# Fitting a nanobody to a response regulator receiver protein

How does a binder cover an oily patch that has charges all around it? That was the problem posed by this site on a response regulator receiver protein, where phenylalanine, isoleucine and methionine lay among acidic and basic side chains. Burying hydrophobic groups is generally favorable, while burying a charge without a partner is costly.

The target sequence was: MAIKTILCIEDDRFIGEMYVRSLQHAGYTVDWMVDGNDGLVAARNRRYDLILLDIMLPEMRGSDILRALRGEGKDLIPGTHVLVMTNFDQDEESRTAMEHDVDGYLIKAEITPRKLLEVITSLEPATPANG

The starting nanobody was: QVQLVESGGGLVQAGGSLRLSCAASERSGSPILAGWFRQAPGKEREFVAAIDEDEGDPDYADSVKGRFTISRDNNKNTISLQMNSLKPEDTAVYYCAAYVLNKQYQTPGRHTHWGQGTQVTVSS

Here is the predicted structure of the unmutated complex.
Amino acid sequence: MAIKTILCIEDDRFIGEMYVRSLQHAGYTVDWMVDGNDGLVAARNRRYDLILLDIMLPEMRGSDILRALRGEGKDLIPGTHVLVMTNFDQDEESRTAMEHDVDGYLIKAEITPRKLLEVITSLEPATPANG
Amino acid sequence: QVQLVESGGGLVQAGGSLRLSCAASERSGSPILAGWFRQAPGKEREFVAAIDEDEGDPDYADSVKGRFTISRDNNKNTISLQMNSLKPEDTAVYYCAAYVLNKQYQTPGRHTHWGQGTQVTVSS
Repeated sequence: MAIKTILCIEDDRFIGEMYVRSLQHAGYTVDWMVDGNDGLVAARNRRYDLILLDIMLPEMRGSDILRALRGEGKDLIPGTHVLVMTNFDQDEESRTAMEHDVDGYLIKAEITPRKLLEVITSLEPATPANG
Repeated sequence: QVQLVESGGGLVQAGGSLRLSCAASERSGSPILAGWFRQAPGKEREFVAAIDEDEGDPDYADSVKGRFTISRDNNKNTISLQMNSLKPEDTAVYYCAAYVLNKQYQTPGRHTHWGQGTQVTVSS
């Protein structure tokens, strides 16, 4: 499924601004929420193709947001890609707890806005080569 | 502790030029992103320009595109903003920002560092 609409949940005004600007320049429709509760409300009320989720939000952990959207019993965002954004490598236990609910983990130290575009492009379906 | 220090602000007539510089007080690593924001009286802080470490094209707000040039000197660990054809609307406090992540000392939450600001005043 092509990615057209993106929800960015990121409280840092510099990195958030840069992600949003880069994605908009690439042609995506981007909603940007600077706190976790607004992000959760947005995700429940609108359909997005991709959610960029900062795990280290000041009021609500990104893992809590993900659980609220895809928690045990019901997936409220079927078909939505989720990329978790983090400032540091998650410990093994935290990664394992979210592993089946996300499409990837991105360490912000390794991701510029340009590299983020490359990751998102890689989520687009490609015709497999038969060999 | 990283501190960013802006310099180069001042009073200039419309049509004039200024060059701002931003230097880090400590060597904490090369910033992934560096940029400038500004805040005019009674307004919210707004994006001006940014440059990343991957040699991508710099990004500029539409209001300054073609007049301002951001540049980076990794040898001096400084970020500069050349501001040409200044207008009264450019009057603001200009803030340097740097997004730096040190993997050895990662801490949750705070990786953007802001300077204290330098005043730019453009008289008509």

Structures and outcomes alike were computed, with each effect judged by comparing modelled interfaces, and nothing was measured. Numbering runs sequentially along each chain, without an antibody scheme.

At the start, the target's helical Phe14 was surrounded by nanobody Leu33, Phe37, Ala97, Tyr99, Thr112 and Trp114. Beside it, target Met18 met nanobody Leu33, Phe47, Ala50 and Asp59. Each candidate carried several replacements in the nanobody and was compared with the parent, the best design up to that point.

## L33A, G35A and H111N

With these replacements, predicted affinity fell sharply. In CDR1, Leu33 had bridged the target's Phe14 and Met18, but alanine reached only Phe14. Ala35 pressed against that same ring, which glycine had only grazed. In CDR3, Asn111 lost the hydrogen bond that histidine had made to target Asn87. Thinner cover over Met18 may have contributed.

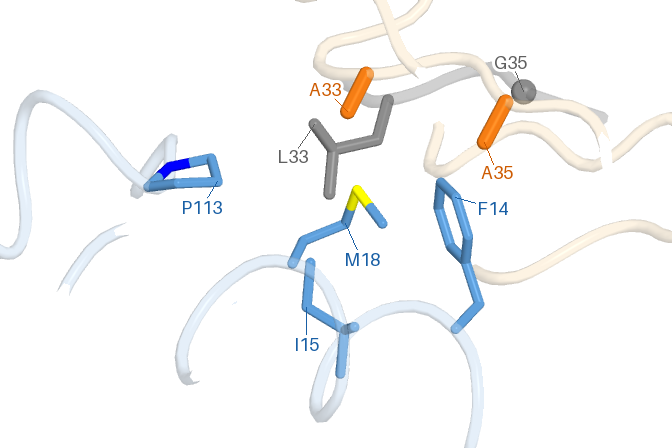
L33A and G35A beside target Phe14 and Met18, with old side chains in gray, new ones in orange and target residues in blue. The close-ups each come from a single predicted structure, whose polar contacts are dashed; the text goes by what most predictions agree on, which may be fewer bonds.

## L33Q, G35D and G109D

This candidate badly underperformed in silico, and the model could not place it reliably. It put an amide and a carboxylate in CDR1 where the parent faced target Phe14, plus a carboxylate in CDR3 near target Asn87. Stripping water from polar groups beside an aromatic ring was a plausible cost.

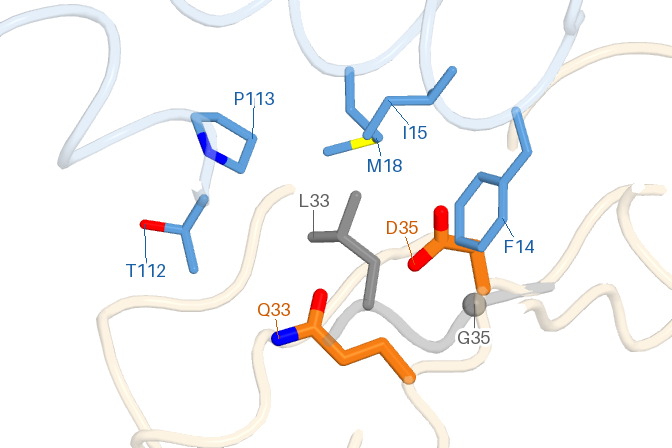
L33Q and G35D near target Phe14 and Met18, with the variant laid onto the parent's pose.

## G56R, D59F and K103T

Here predicted affinity was lower. In CDR2, Phe59 lay against target Met18 and Pro113, but gave up aspartate's salt bridge to Arg21. The neighboring backbone hydrogen bond from nanobody Tyr60 to that arginine also disappeared. Arg56 found no stable partner, while CDR3 Thr103 reached target Phe88. The added packing apparently did not repay the losses.

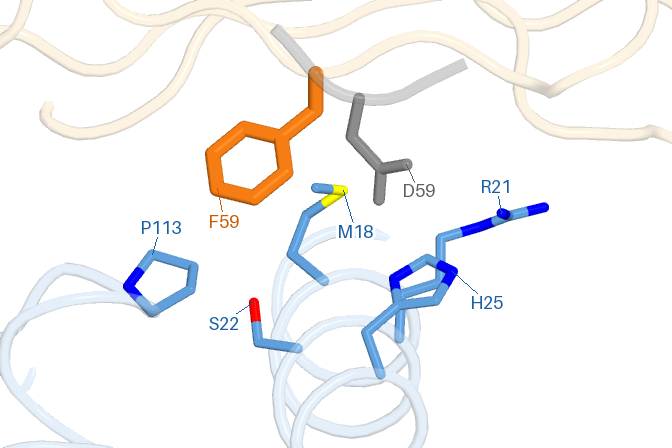
D59F among target Met18, Arg21 and Pro113.

## D52S, D59N and Y99L

The candidate underperformed the parent in silico. Asn59 kept a hydrogen bond to target Arg21, but without the charge pairing. CDR3 Tyr99 had spanned target Phe14, Ile15 and Lys108, whereas leucine held only Ile15. Either loss could have outweighed the new contact between CDR2 Ser52 and target Thr112.

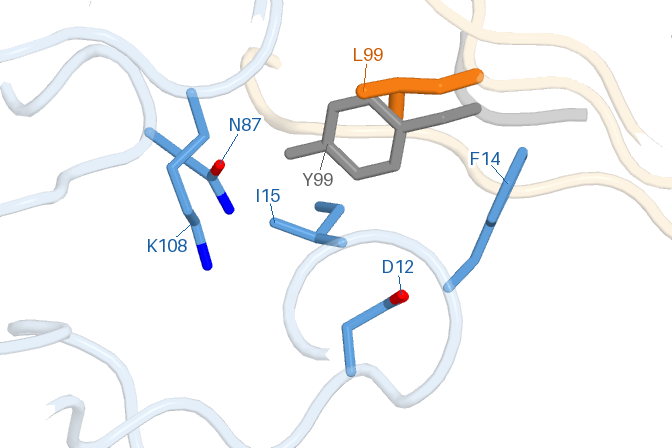
Y99L beside target Phe14, Ile15 and Lys108.

## G56K, P108R and T112K

Predicted affinity fell steeply, and no dependable binding arrangement emerged. In the parent's CDR3, Pro108 had rested on target Met56, while Thr112 hydrogen-bonded to target Asp12 and touched Phe14. Long, positively charged side chains may have fitted those spots poorly, though the CDR2 lysine could not be cleared of blame.

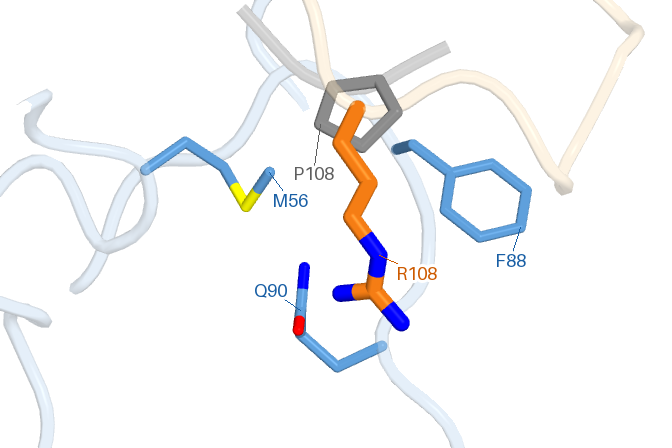
P108R near target Met56, Phe88 and Gln90.

## I32M, L33G and G35Y

These CDR1 replacements were expected to hurt severely. The model settled on no convincing complex. Glycine removed the leucine side chain that had covered target Phe14 and Met18, tyrosine added bulk where there had been almost none, and methionine altered the contact with target Ala109. A hole beside a bulge was one possible explanation.

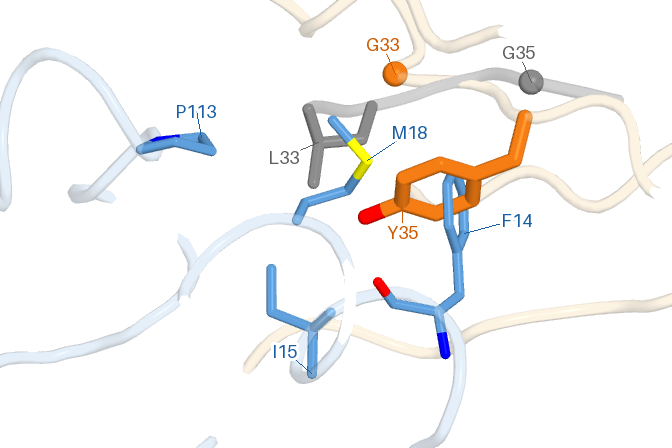
G35Y and L33G near target Phe14 and Met18, with the variant superimposed on the parent's pose.

## I32K and G35R

Predicted affinity was far lower for this pair, and its docking was uncertain. Lysine replaced a hydrophobic CDR1 contact with target Ala109, and arginine brought size and charge close to target Phe14. Both changes probably asked a nonpolar surface to accommodate a charge.

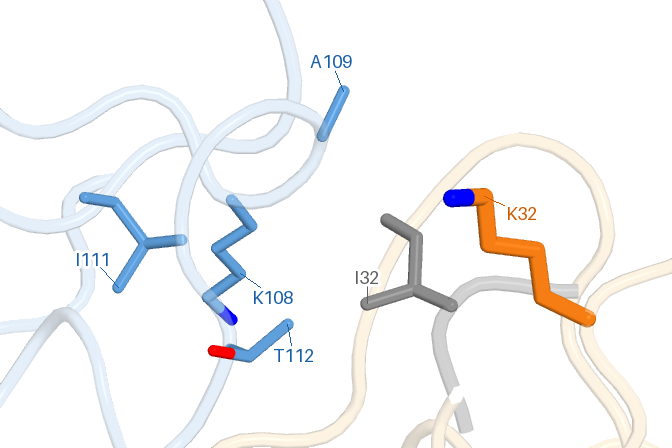
I32K near target Lys108 and Ala109, with the variant overlaid on the parent's pose.

## I32L and E55S

This time predicted affinity held about level. Leucine, an isomer of isoleucine, shifted the CDR1 contact from target Ala109 to target Thr112. In CDR2, Ser55 only brushed target Arg114, and glutamate had offered no lasting contact to lose. The starting design remained the parent.

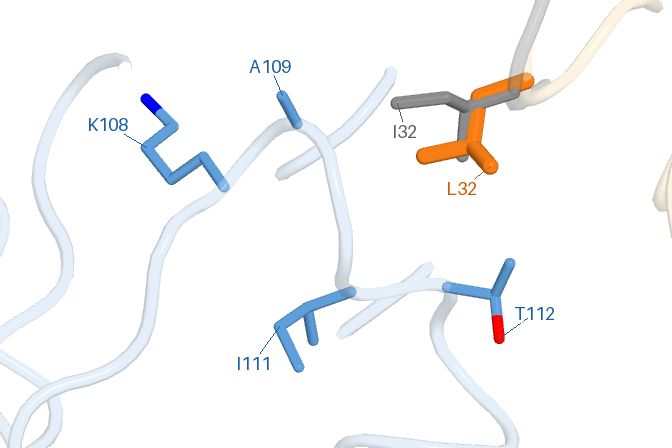
I32L beside target Ala109 and Thr112.

## K103I, Q106G and G109Q

The candidate roughly matched the parent in silico and was not kept. Within CDR3, Gln109 settled against target Asn87 and Arg110 gained contact with target Ala109, while Pro108 left target Met56. Ile103 and Gly106 stayed clear of the target, suggesting that this stretch bore little of the load.

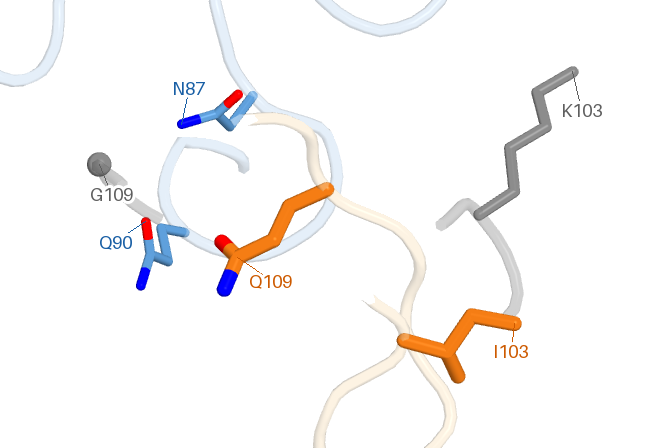
G109Q and K103I with target Asn87 and Gln90, the parent laid onto the new pose.

## A50R, D59T and T107I

A large fall in predicted affinity followed, with no trustworthy pose. In CDR2, small Ala50 had sat against target Met18, and Asp59 had paired with target Arg21. Adding arginine while removing that acid could have brought both crowding and repulsion. Thr107 in CDR3 had made no persistent contact.

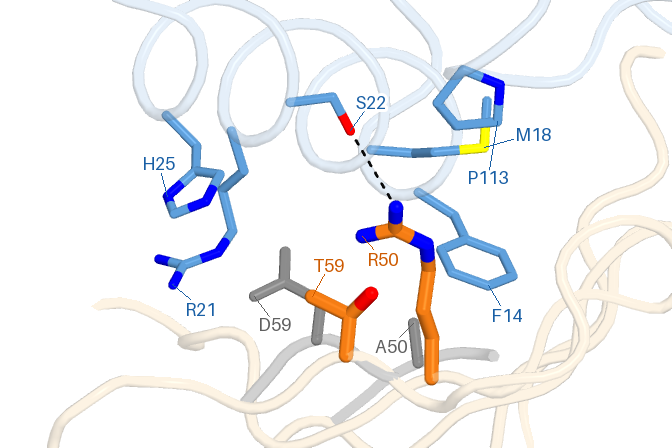
A50R and D59T near target Met18 and Arg21.

## L101T, G109I and T112M

This CDR3 combination underperformed by a wide margin in silico. Its position on the target was unresolved. Threonine made the contact with target Ala109 more polar, isoleucine added bulk near target Asn87, and methionine removed the hydroxyl that had bonded to target Asp12. Any of these could have mattered.

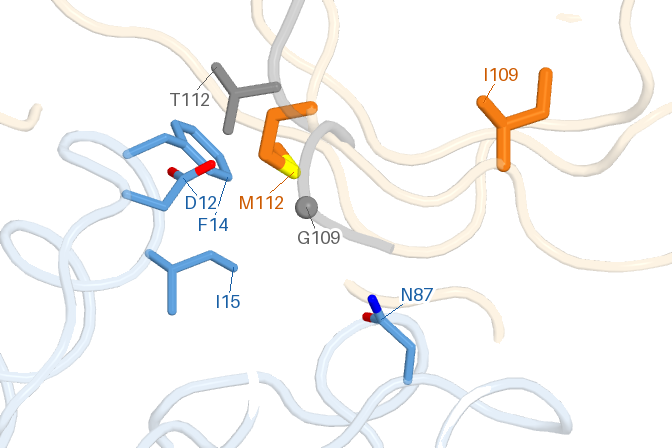
T112M and G109I near target Asp12, Phe14 and Asn87.

## L33Y and Y99Q

Predicted affinity dropped heavily. Tyr33 kept target Phe14 and Met18 and added Pro113, but Gln99 retained only Phe14, losing Ile15 and Lys108. The whole nanobody shifted, and its Ile32 left target Ala109. Nanobody Arg110 gained hydrogen bonds to the target backbone, but these apparently could not make up for the disturbed packing.

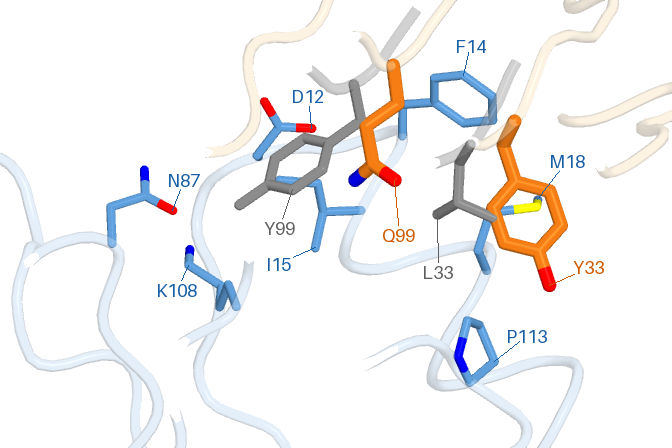
Y99Q and L33Y around target Phe14, Ile15 and Met18.

## I32T, D57N and T112K

The replacements were expected to hurt greatly, and the model gave no credible placement. CDR1 lost hydrophobic surface against target Ala109, and CDR2 lost an acid near target Arg114. In CDR3, lysine might in principle have paired with target Asp12, but the short threonine may simply have fitted better beside Phe14.

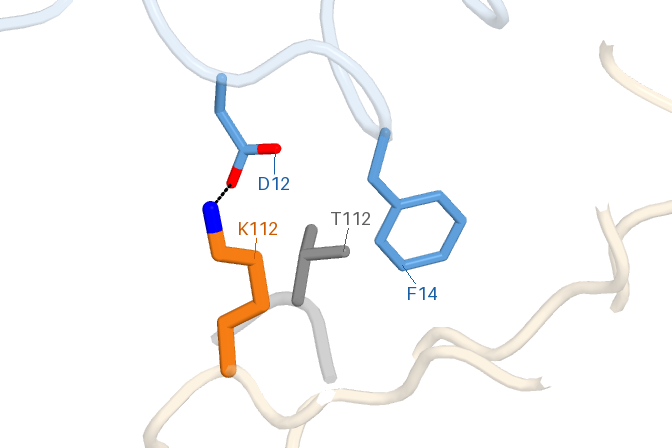
T112K near target Asp12 and Phe14.

## I32L and L101V

The pair outperformed the parent in silico and took its place. CDR1 Leu32 touched both Ala109 and Thr112 of the target, while CDR3 Val101 kept Ala109 and added Asn87. Nanobody Leu33 also reached target Ile15. Both replacements stayed hydrophobic and seemed to refine the fit. I32L had been neutral alongside E55S, which hinted at a role for valine without isolating it.

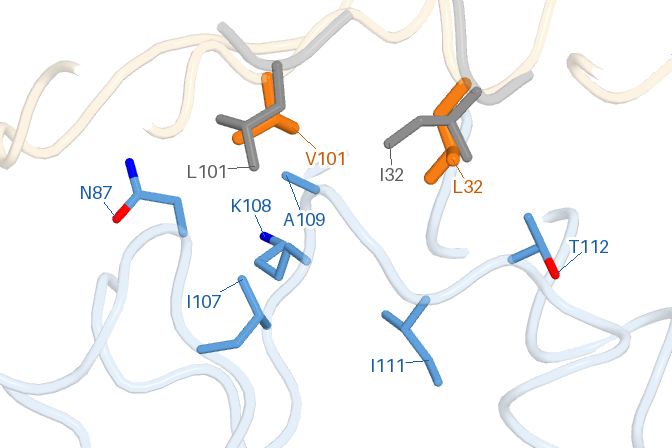
I32L and L101V around target Asn87, Ala109 and Thr112.

## S30R, D52E and R110A

Predicted affinity rose, and this candidate became the parent. In CDR2, Asp52 had made no stable contact. Glutamate, longer by a methylene, hydrogen-bonded to target Thr112 and the backbone of Arg114, and lay against Pro113. In CDR3, Ala110 nestled against target Ala109 and bonded through its backbone to Asn87, where arginine had held no steady partner. CDR1 Arg30 remained unengaged. Longer reach and closer approach were likely explanations, though their shares could not be separated.

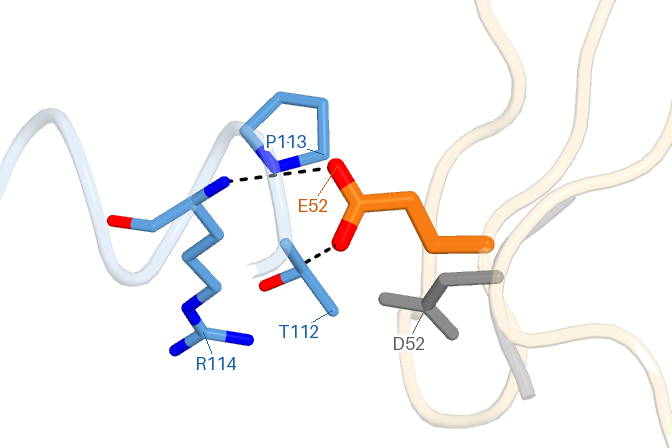
D52E beside target Thr112, Pro113 and Arg114.

## Y99R and G109I

Predicted affinity hardly moved, so the parent stayed. Arg99 preserved tyrosine's packing on target Phe14 and Ile15 and added a salt bridge to Asp12. Unlike leucine or glutamine, it covered both hydrophobic residues, perhaps explaining why it was tolerated. Ile109 only skimmed target Gln90, and neighboring Ala110 lost its hold on the target, possibly cancelling a gain.

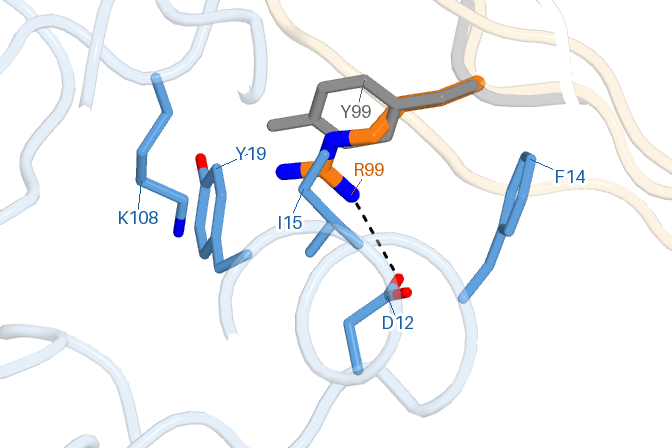
Y99R among target Asp12, Phe14 and Ile15.

## L33V, V100I and Q106G

This candidate performed much like the parent in silico and was not carried forward. Val33 maintained leucine's contacts with target Phe14, Met18 and Pro113 and added Ile15, so a smaller branched side chain seemed adequate. CDR3 positions 100 and 106 had no regular target contact before or after.

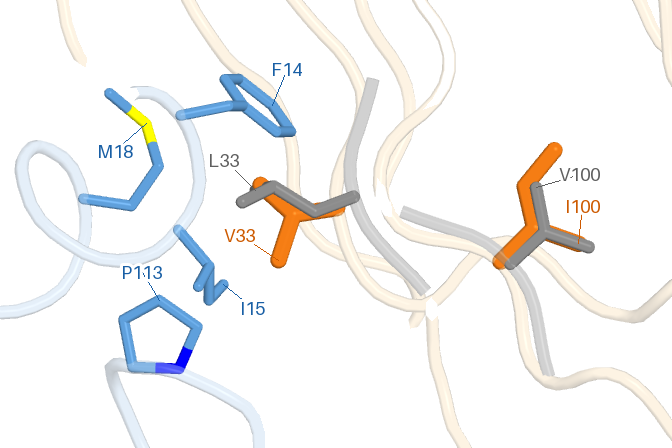
L33V and V100I with target Phe14, Ile15, Met18 and Pro113.

## What this target wanted from a binder

The best design combined I32L and L101V with S30R, D52E and R110A. It had a confidently modelled interface and higher predicted affinity than the start.

Its sequence was: QVQLVESGGGLVQAGGSLRLSCAASERSGRPLLAGWFRQAPGKEREFVAAIEEDEGDPDYADSVKGRFTISRDNNKNTISLQMNSLKPEDTAVYYCAAYVVNKQYQTPGAHTHWGQGTQVTVSS

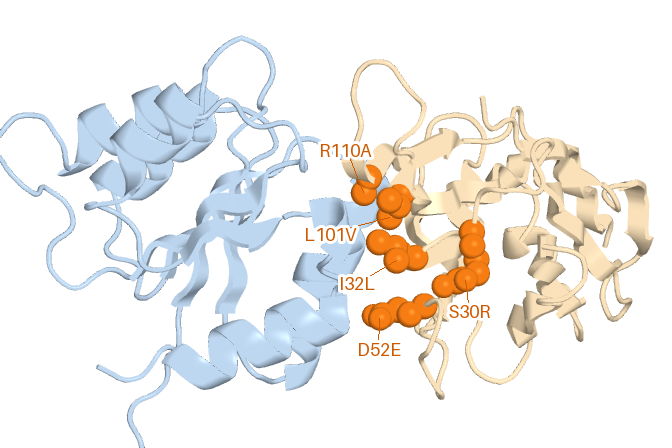
The final complex, with the target in pale blue, the nanobody in pale orange and side chains that differ from the start as orange spheres.

The predictions favored a close hydrophobic fit over the target's Phe14, Ile15 and Met18. On the nanobody, that meant leucine or valine at 33, small residues at 35 and 50, and a side chain at 99 that covered both Phe14 and Ile15, as tyrosine and arginine did. Framework Phe37, Phe47 and Trp114 completed the cover, though they were never varied. Target Ala109 suited compact nonpolar partners at nanobody positions 32, 101 and 110.

Around that center, the predictions favored polar groups with specific partners. Nanobody Asp59 paired with target Arg21, nanobody Thr112 with target Asp12, and nanobody Glu52 with the target's Thr112 and Arg114 backbone.

The patterns to avoid were enlarging nanobody Gly35, putting polar or very small residues at 33, making 32 polar, removing the acid at 59, and placing long side chains at 112. Because replacements always came in groups, these preferences remained inferences from combined effects.